Interviewer: The target is a tetratricopeptide repeat protein from Pontibacter.

Target sequence: MLKKTNLYLLGLLCILQQVVLAQEIPDYTKVYHPVINHAELRVVKGKYEEALQAYEQAFASVPSPFARDYYNAAICAVLLQDRRKTFNYLENLVEKGVSLEYLEQQPVLDSLQETRKWRRFAKKYPKRRHKFDQKLNKELRADLDELYAQDQYFRQAKGGWRVHGDTIRKIEAANTLKLLNWIEEYGYPGEDLIGVADTLEQLPRFSIVIRRQTKARKGHDFTEVLMQAVQQGRMAPQPAAYLLDQQAGQNKYGSRAYVKVNCSTCEEEELGQIGDYLVMKISEEDQQKINERREKLGLEPLDDYRRKILFSTTDDRFKLNFTWSIMHYVVPSKEAAKVLLEGLTLKE

Starting minibinder: DDLEDLDSEIKRRAKEKAEESDDSDAEDLMKKELALPAVPIPPEMTEEEARDQIEEAIYRNFDIGDDPELIAAAEKAAEKLMAAARKLFASR

Here is the predicted structure of the unmutated complex.
Amino acid sequence: MLKKTNLYLLGLLCILQQVVLAQEIPDYTKVYHPVINHAELRVVKGKYEEALQAYEQAFASVPSPFARDYYNAAICAVLLQDRRKTFNYLENLVEKGVSLEYLEQQPVLDSLQETRKWRRFAKKYPKRRHKFDQKLNKELRADLDELYAQDQYFRQAKGGWRVHGDTIRKIEAANTLKLLNWIEEYGYPGEDLIGVADTLEQLPRFSIVIRRQTKARKGHDFTEVLMQAVQQGRMAPQPAAYLLDQQAGQNKYGSRAYVKVNCSTCEEEELGQIGDYLVMKISEEDQQKINERREKLGLEPLDDYRRKILFSTTDDRFKLNFTWSIMHYVVPSKEAAKVLLEGLTLKE
Amino acid sequence: DDLEDLDSEIKRRAKEKAEESDDSDAEDLMKKELALPAVPIPPEMTEEEARDQIEEAIYRNFDIGDDPELIAAAEKAAEKLMAAARKLFASR
């Protein structure tokens, strides 16, 4: 009798504990990023209505969708001539901090800018921008802007690296400590804290600190910060994969969809592959391991990723690429180019 | 799982090819262009940003100091890399 009463009480406590845990921020690598990848692959195939269905599923799954994903959904809606959805997505973009000026510069929106709905959207923009400005963590944003200014100052000063190399290294170390302290206090600075990057295809400027540390031989290990940021929807998985591959010194995620080799004296006739979109030579076994790691980070399989990035080289309406997905290497000579080309092959 | 980052693999292979030669002085080092890093330059970079990244690749990886011959060799290497970057920017 007493044991039955205790079992009911324990069962109730377990249910309550599960309910409390279900109120946590969802894991974006499970509910959001894979659905966005599916939407983008529908875009590549020109299936814009199917893409929008996936985008709307993703937007409903999390509290803070990415601005880039709203943008690509808006372009789908433009192409489907669904103005109600188009302007709903454009309003979401402004509320995430995308400026009207940035939107006006997008050629795919040129004809939409001639409409009465656009004029009303633009008239309401100052009020929506003010709403975003009130949500912004202004102190953190200003601190991150100053951190970036410190990173750049001596690199662009007279003499550059030659004269200021020691000071540049000291600033890199100081900036890393500052960023880690702010991440501990506020969490990773995502769009809801600091707004969007300069373009929807780039990371925010402060991320230069992470890029420098993941490049350095003895840099700070950002693995847990990056994984948590992706899971919490504070960083997109593709730029995170780039930083993780760079840090490991390994092709764990296949983050570079393509490589191009550039040399001022190289001629296609001599080297055969200059100017081509090349891929790293990868065994089938290694590709399978890459795809398993990609899936855990919320990314599409490597072949689908490459199709998406290749599509983006001929389509400028959508923002499916990320800055580092096509790696353009410059080399000083034909001999250096030949060495680099030995590990690369044409995409089949 | 022994997959390597493409950027690091390129640097490793270039360094290995250069180390097959004697690397005892600055002029010999700069003539061994295989020791110079392949530099990733996104095509949307400005020329100023590209030069910063190229200078970082040279001055961080080589101990040039105040030696005038090393400085001259470094500047020559930087201009070869910048010429490749300008060709890239012209094609974007």

Designer: All structures and binding effects here are computed, and only experiments could confirm them.

Interviewer: What do binder substitutions p.Leu3Ala and p.Leu6Lys do?

Designer: Computed binding goes down. Leu3 lay against target Asn251 and Asp286, and Leu6, in helix 1, against a largely hydrophobic patch including target Val259, Met280 and Tyr329. Neither replacement holds a contact, and the binder moves. Lysine's charge probably suits that patch poorly.

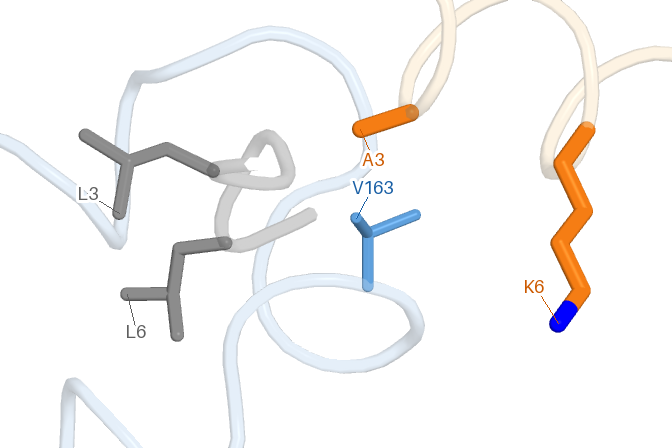
Substitutions p.Leu3Ala and p.Leu6Lys near target Val163, old binder overlaid on the new pose, with old side chains gray, new ones orange and target residues blue. Each close-up shows one of several predicted models, with close polar atoms joined by dashes; the text follows the consensus of the predictions, so the two can differ.

Interviewer: And p.Asp5His with p.Glu55Tyr?

Designer: A large predicted loss. The binder repositions, and histidine gives up Asp5's salt bridge to target Arg256 and backbone hydrogen bond to Gly249. Position 55 trades target Trp161 for Arg162.

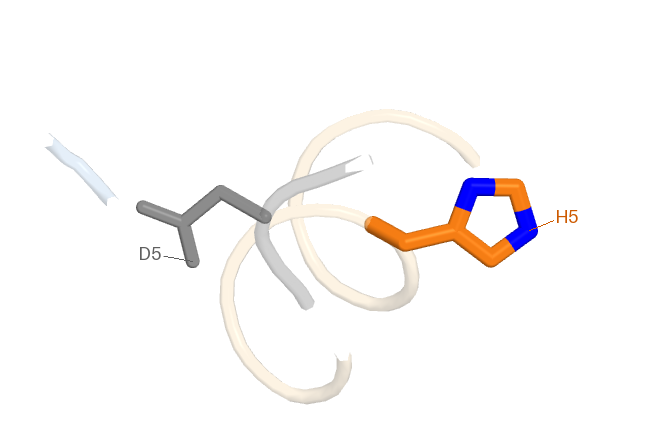
Substitution p.Asp5His, old binder overlaid on the new pose, with no target residue near enough to draw.

Interviewer: What about p.Glu44Asp, p.Glu56Asp and p.Lys87Glu?

Designer: That variant ranks worse. Position 44 swaps its hydrogen bond from target Thr323 to Gln202, and position 87 loses one to target Cys263's backbone. In helix 3, the shorter Asp56 keeps salt bridges to target Arg155 and Arg212, loses Lys215, and gains a hydrogen bond to Trp161.

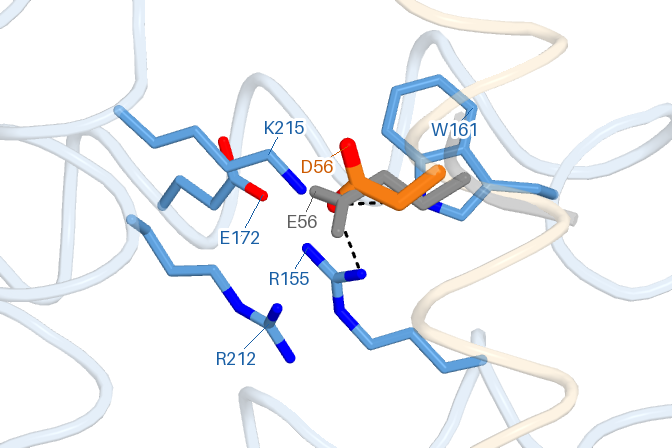
Substitution p.Glu56Asp with target Arg155, Trp161, Glu172, Arg212 and Lys215.

Interviewer: How do p.Glu4Phe, p.Leu6Glu and p.Ala84Met fare?

Designer: They score far below the incumbent, and the binder cannot be placed reliably. Charge in Leu6's hydrophobic site, or bulk where Ala84 met target Cys263 and Val330, could be responsible.

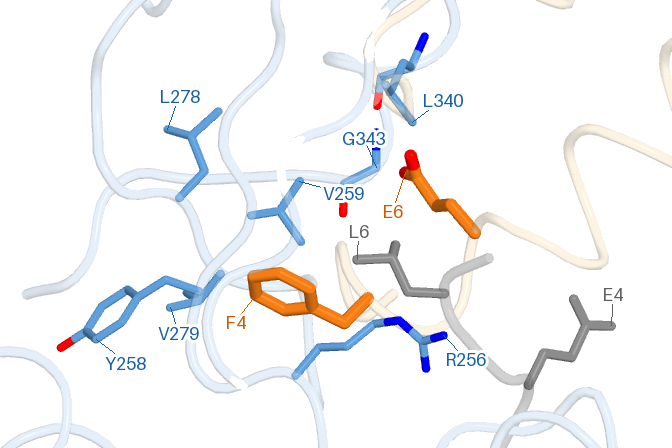
Substitutions p.Glu4Phe and p.Leu6Glu overlaid on the earlier pose, near target Arg256, Val259 and Leu340.

Interviewer: And p.Glu4Gln with p.Lys80Tyr?

Designer: Predicted affinity decreases sharply. Glu4 only grazed the target, and glutamine makes no lasting contact. Position 80, in helix 4, leaves target Pro332 for Ser264 and Thr265, while binder Leu88 loses target Asn262. These modest changes hardly explain the drop.

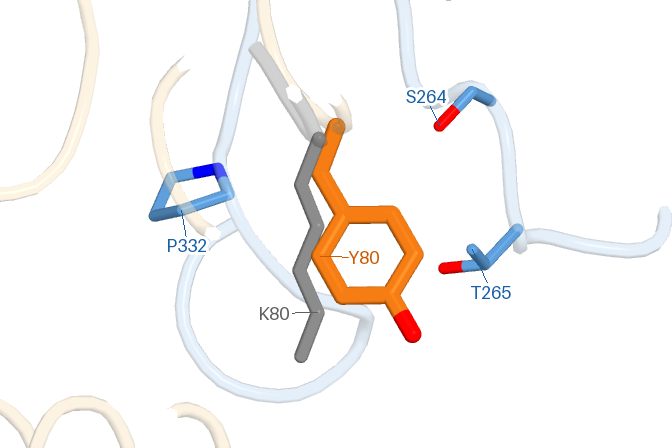
Substitution p.Lys80Tyr with target Ser264, Thr265 and Pro332.

Interviewer: What happens with p.Glu4Thr, p.Ala38Leu and p.Glu56Asp?

Designer: Computed binding goes down steeply. Thr4 stays unengaged, and Leu38 adds target Leu340 to alanine's Tyr329 contact. Asp56 again loses target Lys215, now without the Trp161 hydrogen bond. Binder Arg60 nears target Arg212, possibly adding repulsion.

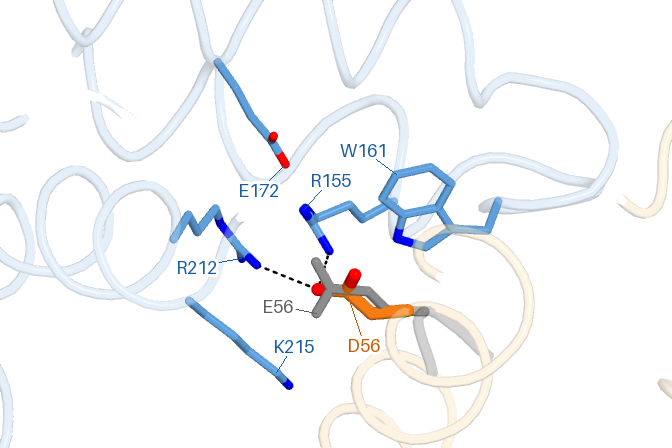
Substitution p.Glu56Asp among target Arg155, Trp161, Glu172, Arg212 and Lys215.

Interviewer: And p.Leu6Ile with p.Leu88Phe?

Designer: The pair ranks worse. Phe88 extends leucine's contacts at target Asn262 and His328 to Lys260, Val261 and Val330, but Ile6 disengages. I infer that position 6 needs leucine's shape as well as its hydrophobicity.

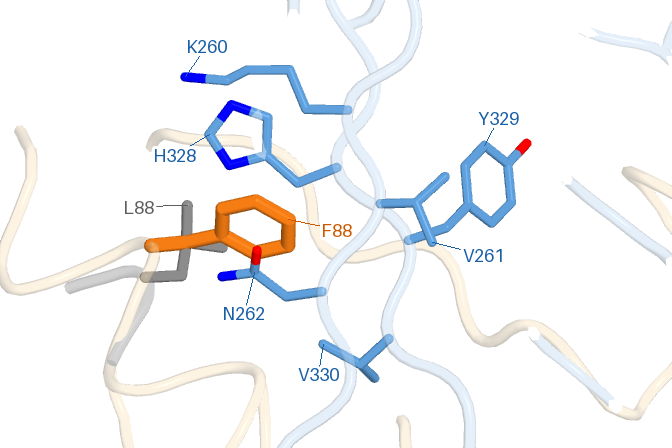
Substitution p.Leu88Phe with target Lys260, Val261, Asn262, His328 and Val330.

Interviewer: What about p.Glu56Asp with p.Leu81Met?

Designer: Predicted affinity increases, making this the incumbent. Asp56 again trades target Lys215 for the Trp161 hydrogen bond. Met81 keeps leucine's contacts with target Val330, Val331 and Pro332, and binder Ile54 now reaches Val330. Flexible methionine may fit this nonpolar surface better, but Asp56 also appeared in losing variants, and neither substitution is isolated.

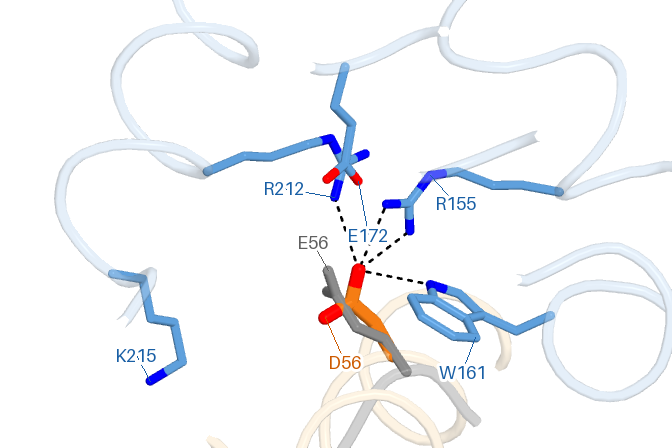
Substitution p.Glu56Asp beside target Arg155, Trp161, Glu172, Arg212 and Lys215.

Interviewer: How do p.Leu36Phe and p.Ile54Leu compare?

Designer: They rank far worse than the new incumbent. Loop position 36 moves from target Glu335 and Ala336 to Val339, and Leu54 loses target Val330. Both remain hydrophobic, so shape likely matters.

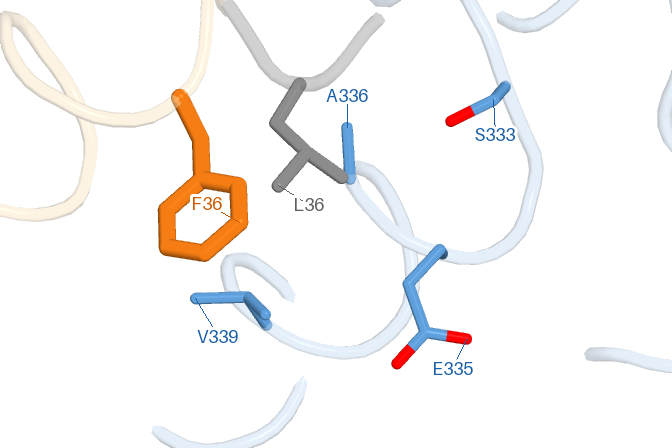
Substitution p.Leu36Phe with target Ser333, Glu335, Ala336 and Val339.

Interviewer: And p.Leu36Arg with p.Pro43Leu?

Designer: A predicted loss. Leu43 keeps proline's contact with target His328, but the binder shifts, leaving Arg36 near target Arg217, where like charges may repel. Binder Asp5 also loses target Gly249 and Arg256.

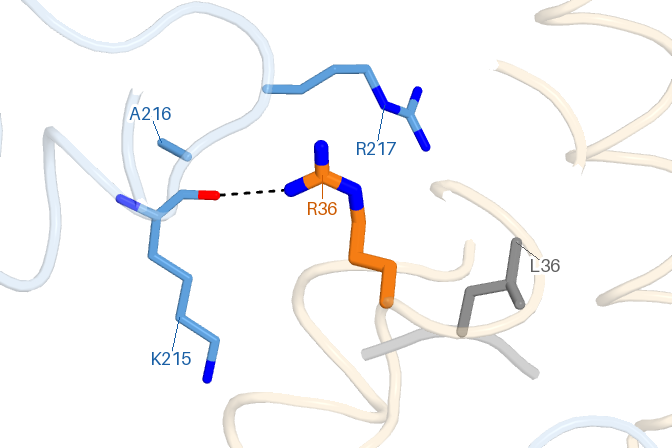
Substitution p.Leu36Arg near target Lys215, Ala216 and Arg217, old binder overlaid on the new pose.

Interviewer: What do p.Pro37Ala, p.Lys80Glu and p.Met81Ile give?

Designer: Computed binding goes far down. All the original residues touched target Pro332. Now Ala37 and Ile81 merely brush it, and Glu80 is disengaged. Losing proline's rigidity and methionine's reach plausibly loosens this region.

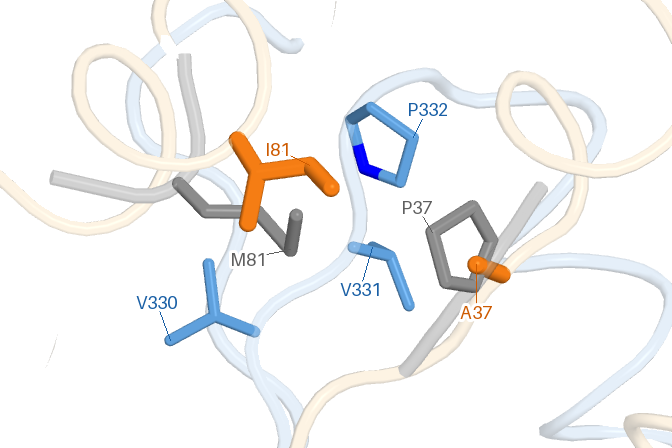
Substitutions p.Pro37Ala and p.Met81Ile with target Val330, Val331 and Pro332.

Interviewer: And p.Leu3Val, p.Glu9Trp and p.Lys80Glu?

Designer: This variant scores above the incumbent and replaces it. Glu9 had no stable partner, whereas tryptophan spreads over target Val339, Leu340, Glu342 and Gly343, probably burying nonpolar surface. Val3 trades target Ile290 for Ile282 and hydrogen-bonds to Asn251's backbone. With Pro37 and Met81 present, Glu80 touches target Pro332 and hydrogen-bonds to Ser264. The credit cannot be divided.

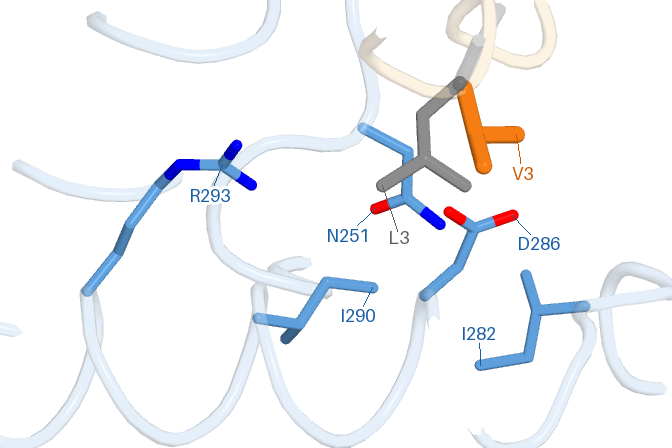
Substitution p.Leu3Val with target Asn251, Ile282, Asp286, Ile290 and Arg293.

Interviewer: What about p.Asp2Glu with p.Pro43Ile?

Designer: Computed binding is about level, so the incumbent stays. Position 2 keeps target Gln250 but loses its salt bridge to Arg293, while Ile43 preserves the target His328 contact. Both positions seem tolerant, unless their effects cancel.

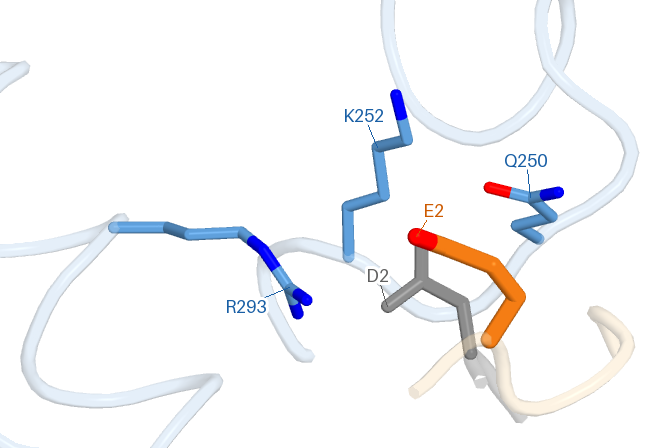
Substitution p.Asp2Glu with target Gln250, Lys252 and Arg293.

Interviewer: And p.Ala38Trp, p.Ile71Gln and p.Ala84Thr?

Designer: Predicted affinity decreases greatly. Trp38 reaches beyond target Tyr329 to Val331, Pro332, Ala336 and Leu340, but binder Ala35 loses its hydrogen bond to target Ser333. Thr84 loses target Asn262 and Cys263, and position 71 remains peripheral. Larger side chains may crowd the alanine sites.

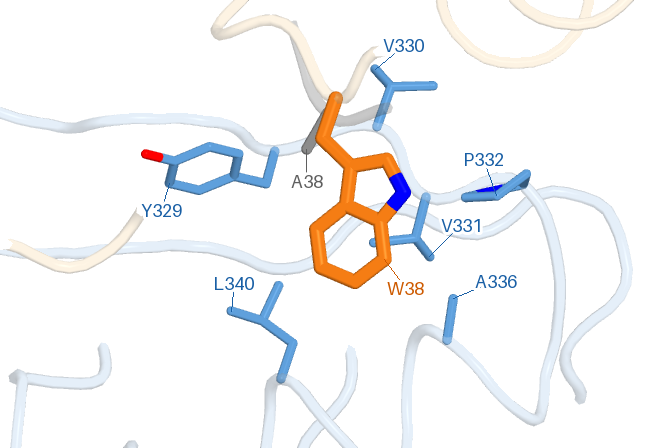
Substitution p.Ala38Trp with target Tyr329, Val331, Pro332, Ala336 and Leu340.

Interviewer: Which design comes out best?

Designer: The one carrying p.Leu3Val, p.Glu9Trp, p.Glu56Asp, p.Lys80Glu and p.Leu81Met. It ranks far better than the start, with a confidently predicted interface.

Final sequence: DDVEDLDSWIKRRAKEKAEESDDSDAEDLMKKELALPAVPIPPEMTEEEARDQIEDAIYRNFDIGDDPELIAAAEKAAEEMMAAARKLFASR

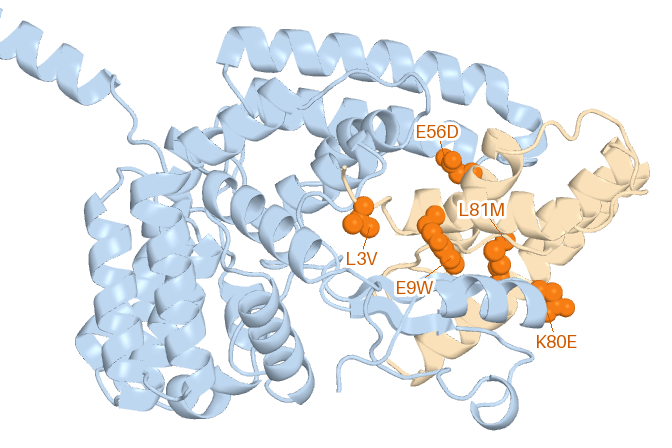
The final complex, target pale blue and binder pale orange, with side chains that differ from the start as orange spheres.

Interviewer: What does this target want from a binder?

Designer: The predictions favor hydrophobic side chains on helix 1: Leu6 against target Val259, Met280 and Tyr329, and Trp9 over Val339 and Leu340. Binder Val39 and Ile41 pair their backbones with target Val330 and His328, while binder Pro37, Ile54 and Met81 cover the nonpolar stretch from Val330 to Pro332. Acidic binder residues 52 and 56 meet target Arg155 and Arg212, with binder Tyr59 against target Trp161.

They disfavor replacing binder Leu6 or Leu36 and enlarging Ala38 or Ala84, although every such change came alongside others. A bigger side chain that touches more of the target does not ensure a predicted gain.